# Side-chain preferences of a minibinder against thiopurine S-methyltransferase

An arginine stood out on the surface of the target, thiopurine S-methyltransferase from Gammaproteobacteria, because it offered both a salt bridge and a packing surface to the starting 63-residue minibinder. Nothing was assayed, and all structures and binding effects described here were predicted by a model.

Target sequence: MDEQFWLERWESGQIGFHLDRPNPHLQRFAEHLELPRGSAVFVPLCGKTLDMVWLAQQGLAVIGVEWSEAALHAFFATQKLEPRRVREADLEAWRAGPYTLYRGDYFRLEPDQLAACHAFYDRAALIALPQGRRVAYVAHLHSLMPPRHRGLLISVEYAQTQMQGPPFSVPEAEARALYTPHWDVECLHAEDALAGNPRFAERGLDSFWEKVFLLRAREGKGNR

Starting binder: PRPIDFEDPEDIEILYQKLIEYAENPELRDEVEEFLKENGVDPENLDEQFNKVRSLYVSFFFH

This is the structural model for those sequences.
Amino acid sequence: MDEQFWLERWESGQIGFHLDRPNPHLQRFAEHLELPRGSAVFVPLCGKTLDMVWLAQQGLAVIGVEWSEAALHAFFATQKLEPRRVREADLEAWRAGPYTLYRGDYFRLEPDQLAACHAFYDRAALIALPQGRRVAYVAHLHSLMPPRHRGLLISVEYAQTQMQGPPFSVPEAEARALYTPHWDVECLHAEDALAGNPRFAERGLDSFWEKVFLLRAREGKGNR
Amino acid sequence: PRPIDFEDPEDIEILYQKLIEYAENPELRDEVEEFLKENGVDPENLDEQFNKVRSLYVSFFFH
């Protein structure tokens, strides 16, 4: 079985939620993270996303986590970088250029690994989770990130009865409920993107909202 | 049936959908563990399998 066969299957009706370029919402709204050049941005479940390349082109350092060794190899090969691999606690850090990509489980990250990282960008991690797993994901994120950080969350919203997912629908009310305990939540943009995603219309969706949230962490735990 | 191939996107899709069933319906634990065994996947520590397979799913289908 070759790559062309899998590409054709992915394009013909079983394709998830990929982009072949940096996310336009990231490009448009990243300025709200208020990051000086040389600052670090955390990208959970980063895979080989071109969003990391765009962030690096803005002069930012990128810290990611990804379980797939194959995805990490593909990313660094595409960038023509040779990463140095170093064991750090329960994870292996792959470092080259502006990138530090931890290979392994997001839940095994420790705060020290993100201590210099005052922003995050989540396009892929929250919407990959069924509802019952989201609280723990958000709690762990809060435990990792420094006080007063900012985050950019891209979510999707559709009638969950019309499609099983992933990506799962995370309605705005649920996103607010998940993050408001520790973040101020502001919706920067909402767009019905169904026309640009005809595969979802073919699956019976009546709408496919993409929403962009700015998340501003108020204070860190234990510092009052 | 052949064992799950963690490098095969179709196998990861099937596996993640089964693990989502467990995540949404914990009463299906024994049923999901049996599915994993029948397909050559270690059923010990379903939460670790969930986290691994979610990451692989995201890698294949979101990126």
């Amino acid at each position: 079985m070759d790559e062309q066969f899998w590409l054709e299957r992915w394009e013909s009706g079983q394709i998830g939620f990929h982009l072949d370029r940096p996310n336009p919402h990231l490009q448009r709204f990243a300025e709200h993270l208020e990051l000086p050049r040389g600052s670090a941005v955390f990208v959970p479940l980063c895979g080989k996303t071109l969003d990391m390349v765009w962030l690096a082109q803005q002069g930012l350092a990128v810290i990611g986590v990804e379980w797939s060794e194959a995805a990490l190899h593909a990313f660094f090969a595409t960038q023509k970088l040779e990463p140095r691999r170093v064991r750090e606690a329960d994870l292996e850090a792959w470092r080259a250029g502006p990138y530090t990509l931890y290979r392994g489980d997001y839940f095994r990250l420790e705060p020290d690994q993100l201590a210099a990282c005052h922003a995050f960008y989540d396009r892929a991690a929250l919407i990959a989770l069924p509802q019952g797993r989201r609280v723990a994901y958000v709690a762990h994120l809060h435990s990792l990130m420094p006080p007063r950080h900012r985050g950019l969350l891209i979510s999707v919203e559709y009638a969950q009865t019309q499609m099983q997912g992933p990506p799962f629908s995370v309605p705005e009310a649920e996103a607010r409920a998940l993050y408001t305990p520790h973040w101020d939540v502001e919706c920067l943009h909402a767009e019905d993107a169904l026309a640009g995603n005809p595969r979802f219309a073919e699956r019976g969706l009546d709408s496919f909202w993409e929403k962009v949230f700015l998340l501003r962490a108020r204070e860190g735990k234990g510092n009052r | 049936p052949r064992p799950i191939d963690f490098e095969d996107p179709e196998d990861i899709e099937i596996l993640y959908q089964k693990l989502i069933e467990y995540a949404e319906n914990p009463e299906l634990r024994d049923e999901v563990e049996e599915f994993l065994k029948e397909n050559g996947v270690d059923p010990e520590n379903l939460d670790e399998q969930f986290n691994k397979v979610r990451s692989l799913y995201v890698s294949f289908f979101f990126h």

Each trial was compared with its parent, the best design up to that point. All mutations were in the binder.

## Trial 1: I20→M

Per the model, I20→M probably lowered affinity. In helix 1, the isoleucine had rested against target P166 and F168, whereas methionine kept only F168, and binder Q17 lost its hydrogen bond to the backbone of target G165. A branched side chain may have fitted this loop better than a flexible one. The parent was retained.

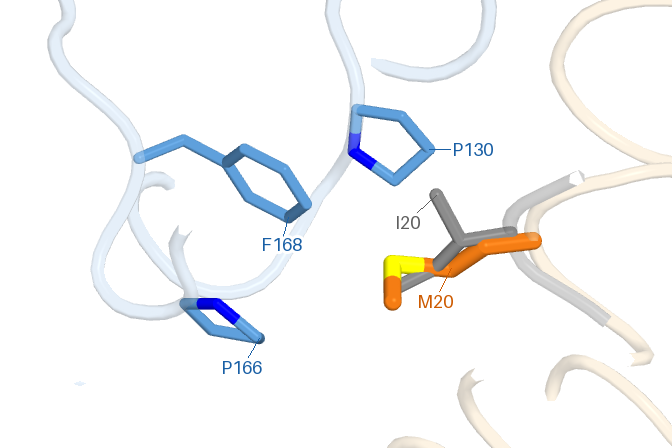
I20→M beside target P130, P166 and F168, with the old side chain gray, the new one orange and target residues blue. Throughout, dashed lines are the polar contacts of just the one model drawn; the discussion ignores those that don't recur across predictions.

## Trial 2: E10→S

The E10→S variant was predicted to bind about as well and was not adopted. Glutamate in helix 1 had lain against target W6, while the shorter serine only grazed target F5, suggesting that the original contact contributed little.

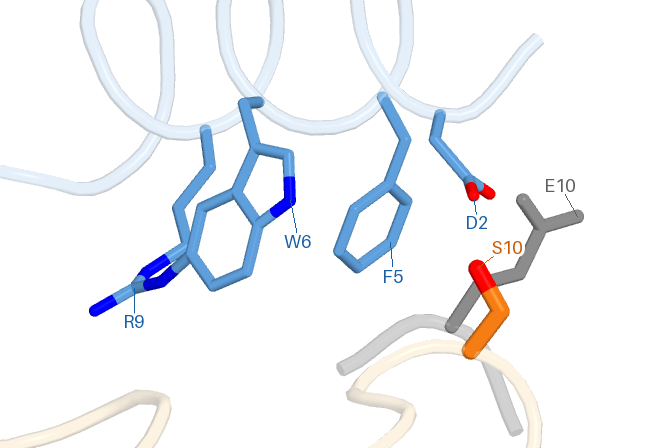
E10→S with target F5 and W6.

## Trial 3: R54→W

Adding R54→W was expected to make binding tighter, and the variant became the parent. Arginine in helix 3 had contacted target L45, A128 and L129. Tryptophan kept these, reached target Y106, F107, A125 and Y137, and hydrogen-bonded to the A125 backbone. This largely nonpolar pocket probably suited an indole, with its broad ring and hydrogen-bond donor, better than a charged group. Nearby, binder N51 and S59 gained hydrogen bonds to target R133 and E66, respectively.

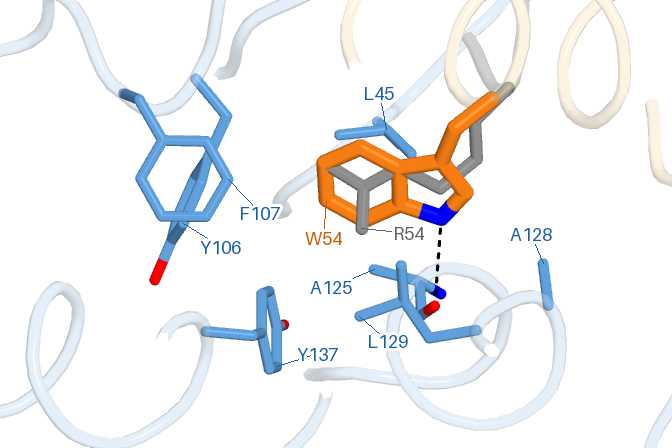
R54→W among target L45, Y106, F107, A125, A128, L129 and Y137.

## Trial 4: D47→Q + K52→F + W54→M + Y57→L

After these mutations, the modelled binder likely bound far more loosely, so the parent stood. Binder D47 had formed a salt bridge with target R133, and W54 had filled the pocket, while K52 and Y57 had met target W67 and P166. The variant could not be placed reliably, leaving its contacts unknown. Losing the charge pair and the indole was a plausible cause, but no mutation was isolated.

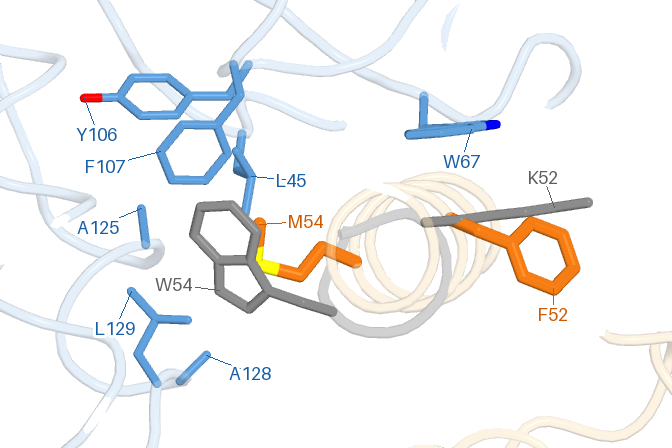
W54→M + K52→F laid onto the parent's pose, near target L45, W67 and F107.

## Trial 5: E10→Q + I20→V + Y57→R + V58→A

With this combination, predicted binding worsened sharply, and the variant was dropped. Binder I20 had contacted target P130, P166 and F168, but valine merely brushed P130. Alanine at 58 likewise loosened the contact with target L45. Arginine at 57 still met target P166, and glutamine at 10 only skimmed target W6. Thinner nonpolar packing may have contributed, although the new charge at 57 could not be excluded.

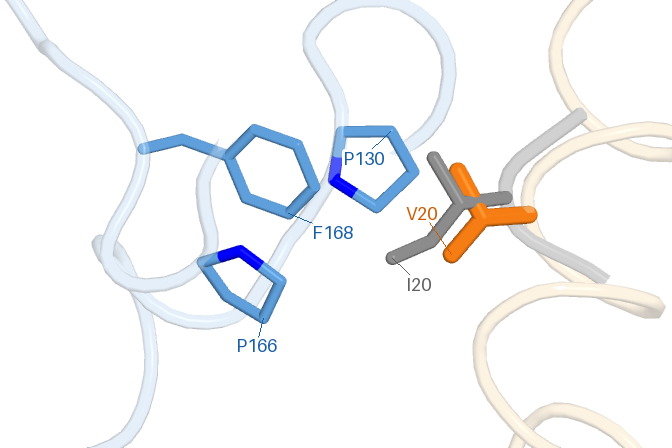
I20→V with target P130, P166 and F168.

## Trial 6: Y16→W + E48→G + K52→N + F61→H

According to the model, these mutations probably reduced affinity, and none was kept. Tryptophan at 16 stayed against target P166 but lacked tyrosine's hydrogen bond to the target A128 backbone, and glycine at 48 gave up the salt bridge with target R108. Binder N52 and H61 formed hydrogen bonds with target W67 and the F17 backbone, respectively, apparently without offsetting the losses.

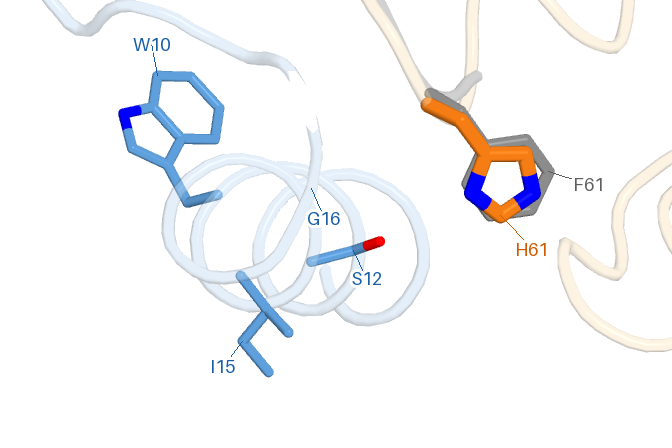
F61→H near target W10, S12, I15 and G16.

## Trial 7: I14→E + N39→R + E44→S + L56→I

This variant was computed to bind better and became the parent. Positions 14, 39 and 44 had no lasting contact with the target before or after. At 56, leucine had touched target W67 and S68, and isoleucine kept only S68.

Elsewhere, binder E24 settled against target P130, and binder S55 gained packing with target L45 and a hydrogen bond to E66. However, binder E48 lost its salt bridge, and N51 and S59 lost the hydrogen bonds gained in trial 3. These mixed changes did not clearly explain the improvement or single out a mutation.

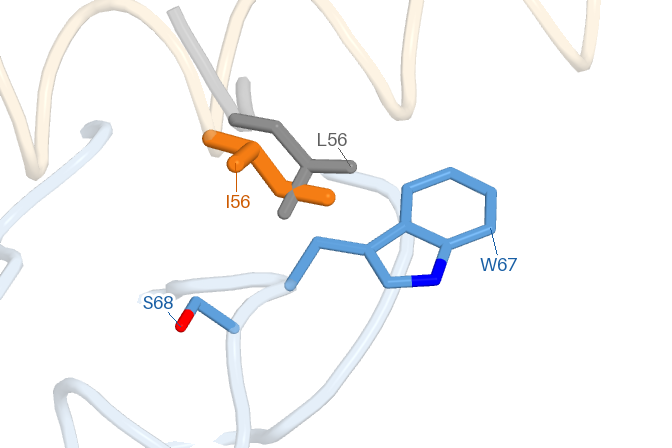
L56→I beside target W67 and S68.

## Trial 8: I20→Y + W54→L + F61→H + H63→W

Introducing this set was expected to make binding much weaker, and the parent was kept. Leucine at 54 reached only target A128 and L129 and could not supply the indole's hydrogen bond. Tyrosine at 20 lost target P166, and histidine at 61 lost target W6 and the backbone bond to H18. Tryptophan at 63 added contacts with target C46, R123 and A124 but also released H18. The underfilled pocket was a likely contributor.

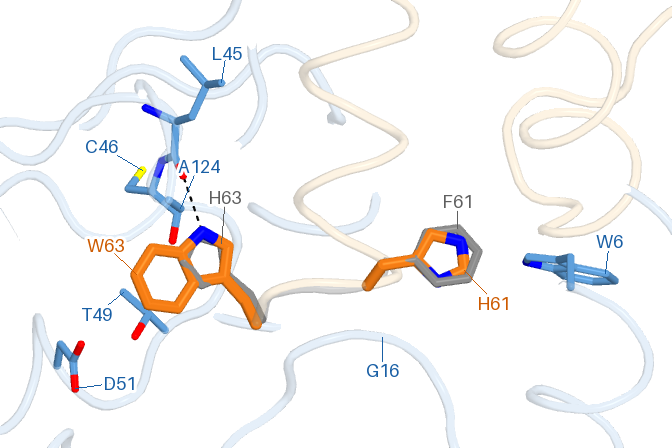
H63→W + F61→H with target W6, L45, C46, T49 and A124.

## Trial 9: E13→Q

After E13→Q, the binder was predicted to bind as before. Neither side chain engaged the target steadily from this helix 1 position, so the charge seemed dispensable. The parent was unchanged.

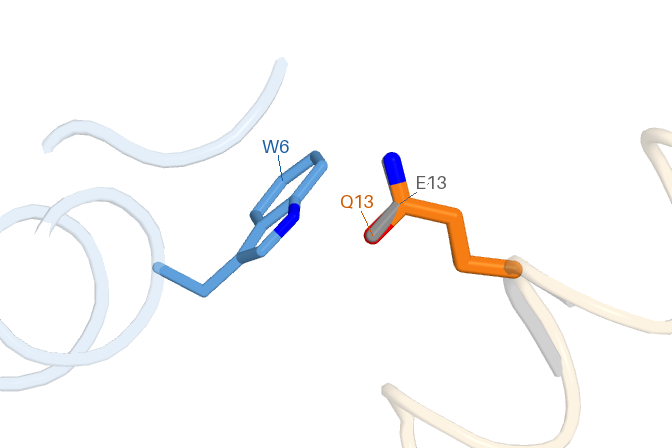
E13→Q with target W6.

## Trial 10: E10→V

For E10→V, computed binding held level, and the mutation was left out. Valine leaned on target W6, where this parent's glutamate had no stable contact. As with serine earlier, touching W6 from this position appeared to matter little.

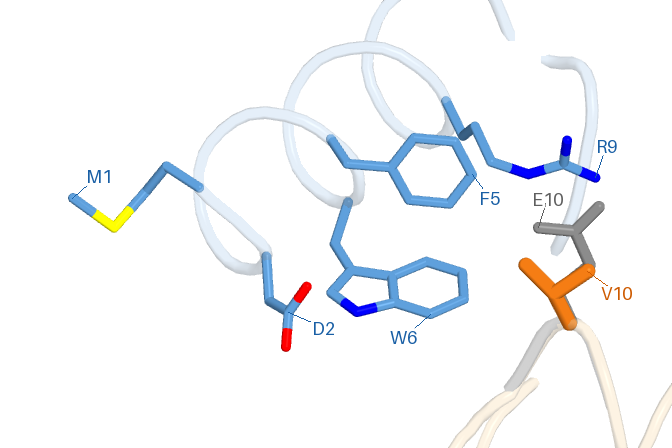
E10→V near target F5, W6 and R9.

## Trial 11: I20→P + W54→Q + S55→T + F61→Y

Per the model, this combination probably lowered affinity greatly, and it was discarded. No dependable bound arrangement emerged. Proline may have distorted helix 1 where isoleucine had met target P130, P166 and F168, and glutamine was probably a poor filler for the tryptophan pocket. The fate of the hydrogen bonds from binder S55 and F61 was unknown.

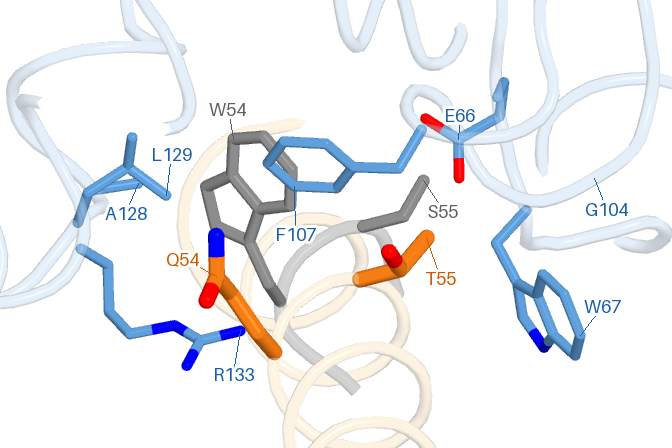
W54→Q + S55→T with target E66, W67, F107 and L129.

## Trial 12: E13→R

The E13→R variant bound about as well in the model and was not carried forward. Arginine just reached target Q14, whereas glutamate had lacked a steady partner. Even charge reversal thus seemed tolerated at this edge of the interface.

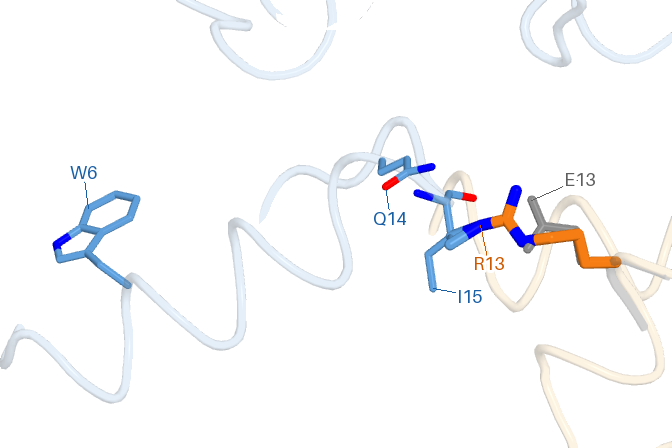
E13→R near target W6, Q14 and I15.

## Trial 13: Y22→L

Adding Y22→L was expected to make no difference to binding, and the parent remained. Tyrosine in helix 1 had grazed target R133, while leucine made no persistent contact. Binder A23 and E24 lost their packing, but E48 met target W67 and N51 regained its hydrogen bond to target R133, perhaps in compensation.

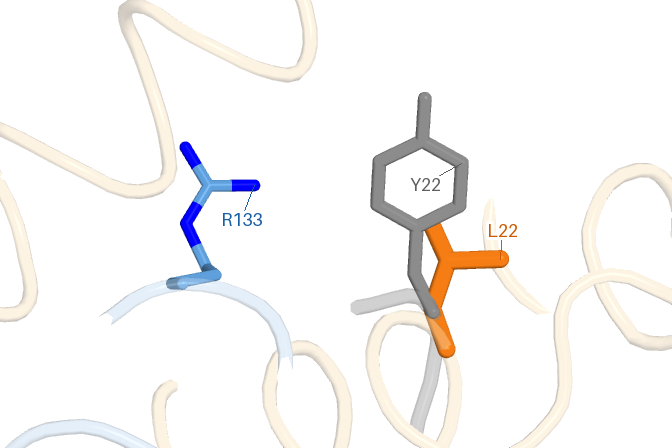
Y22→L with target R133.

## Trial 14: Y16→L + Q17→E + F50→N + Y57→W

After these mutations, the binder was predicted to bind far more loosely, and the variant was set aside. In the parent, Y16 and Q17 had hydrogen-bonded to the target backbone at A128 and G165, F50 had covered target L129, P130 and R133, and Y57 had touched target P166. The new placement was too uncertain to interpret, though removing hydrogen-bond donors and a nonpolar ring could have accounted for the decline.

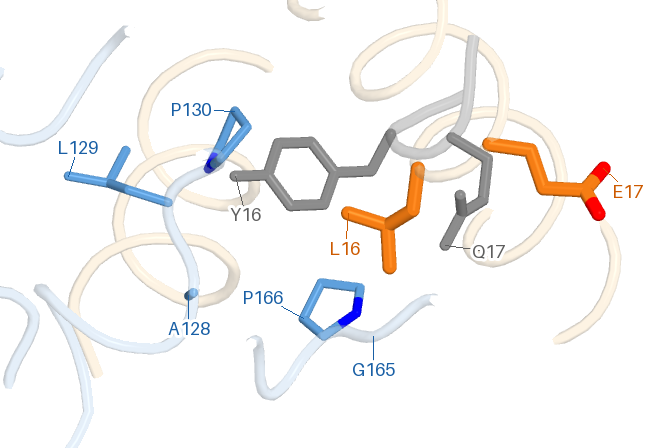
Y16→L + Q17→E laid onto the parent's pose, near target A128, G165 and P166.

## Trial 15: A23→E + S55→I + F61→L + F62→P

With this set, modelled binding worsened, and the parent was retained. Binder F62 had nestled among target F17, A124, I127, A128, P166 and P167, whereas proline held none of them. Leucine at 61 lost the backbone bonds to target F17 and H18, and isoleucine at 55 traded hydrogen bonds for packing. A new salt bridge from binder E23 to target R133 apparently did not compensate.

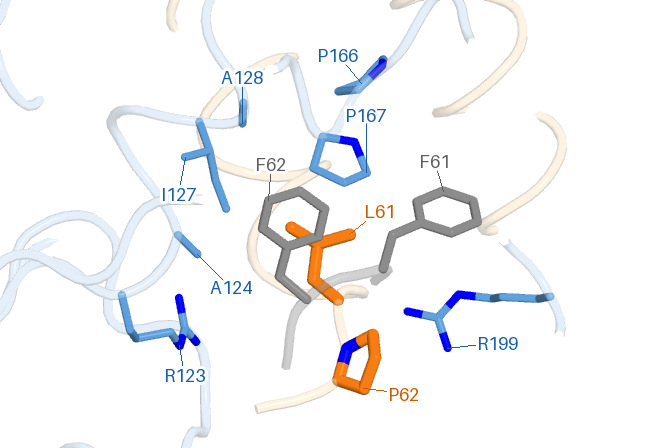
F62→P + F61→L with target A124, I127, A128, P166 and P167.

## The design with I14→E + N39→R + E44→S + R54→W + L56→I

The best design came from trial 7 and was predicted to bind far better than the start, with a confidently modelled interface.

Final binder: PRPIDFEDPEDIEELYQKLIEYAENPELRDEVEEFLKERGVDPSNLDEQFNKVWSIYVSFFFH

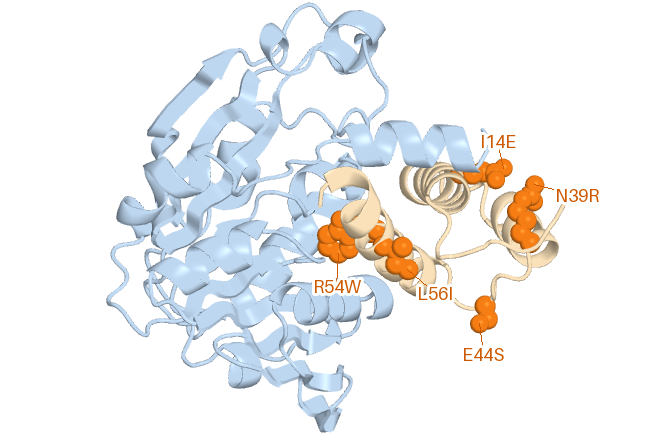
The whole final complex, with the target pale blue, the binder pale orange and side chains that differ from the start as orange spheres.

The predictions most clearly favored tryptophan at binder position 54, filling the pocket lined by target L45, Y106, F107 and Y137, and isoleucine at 20 against target P166 and F168. Combined mutations gave less direct support for aromatic residues at binder positions 50, 57, 61 and 62, valine at 58, hydrogen-bonding Y16, Q17 and S55, and an aspartate at 47 facing target R133. Binder positions 10, 13 and 22 tolerated the single changes tried. The predictions argued against combinations that shrank the nonpolar anchors, removed hydrogen bonds to the target backbone or put proline at the interface.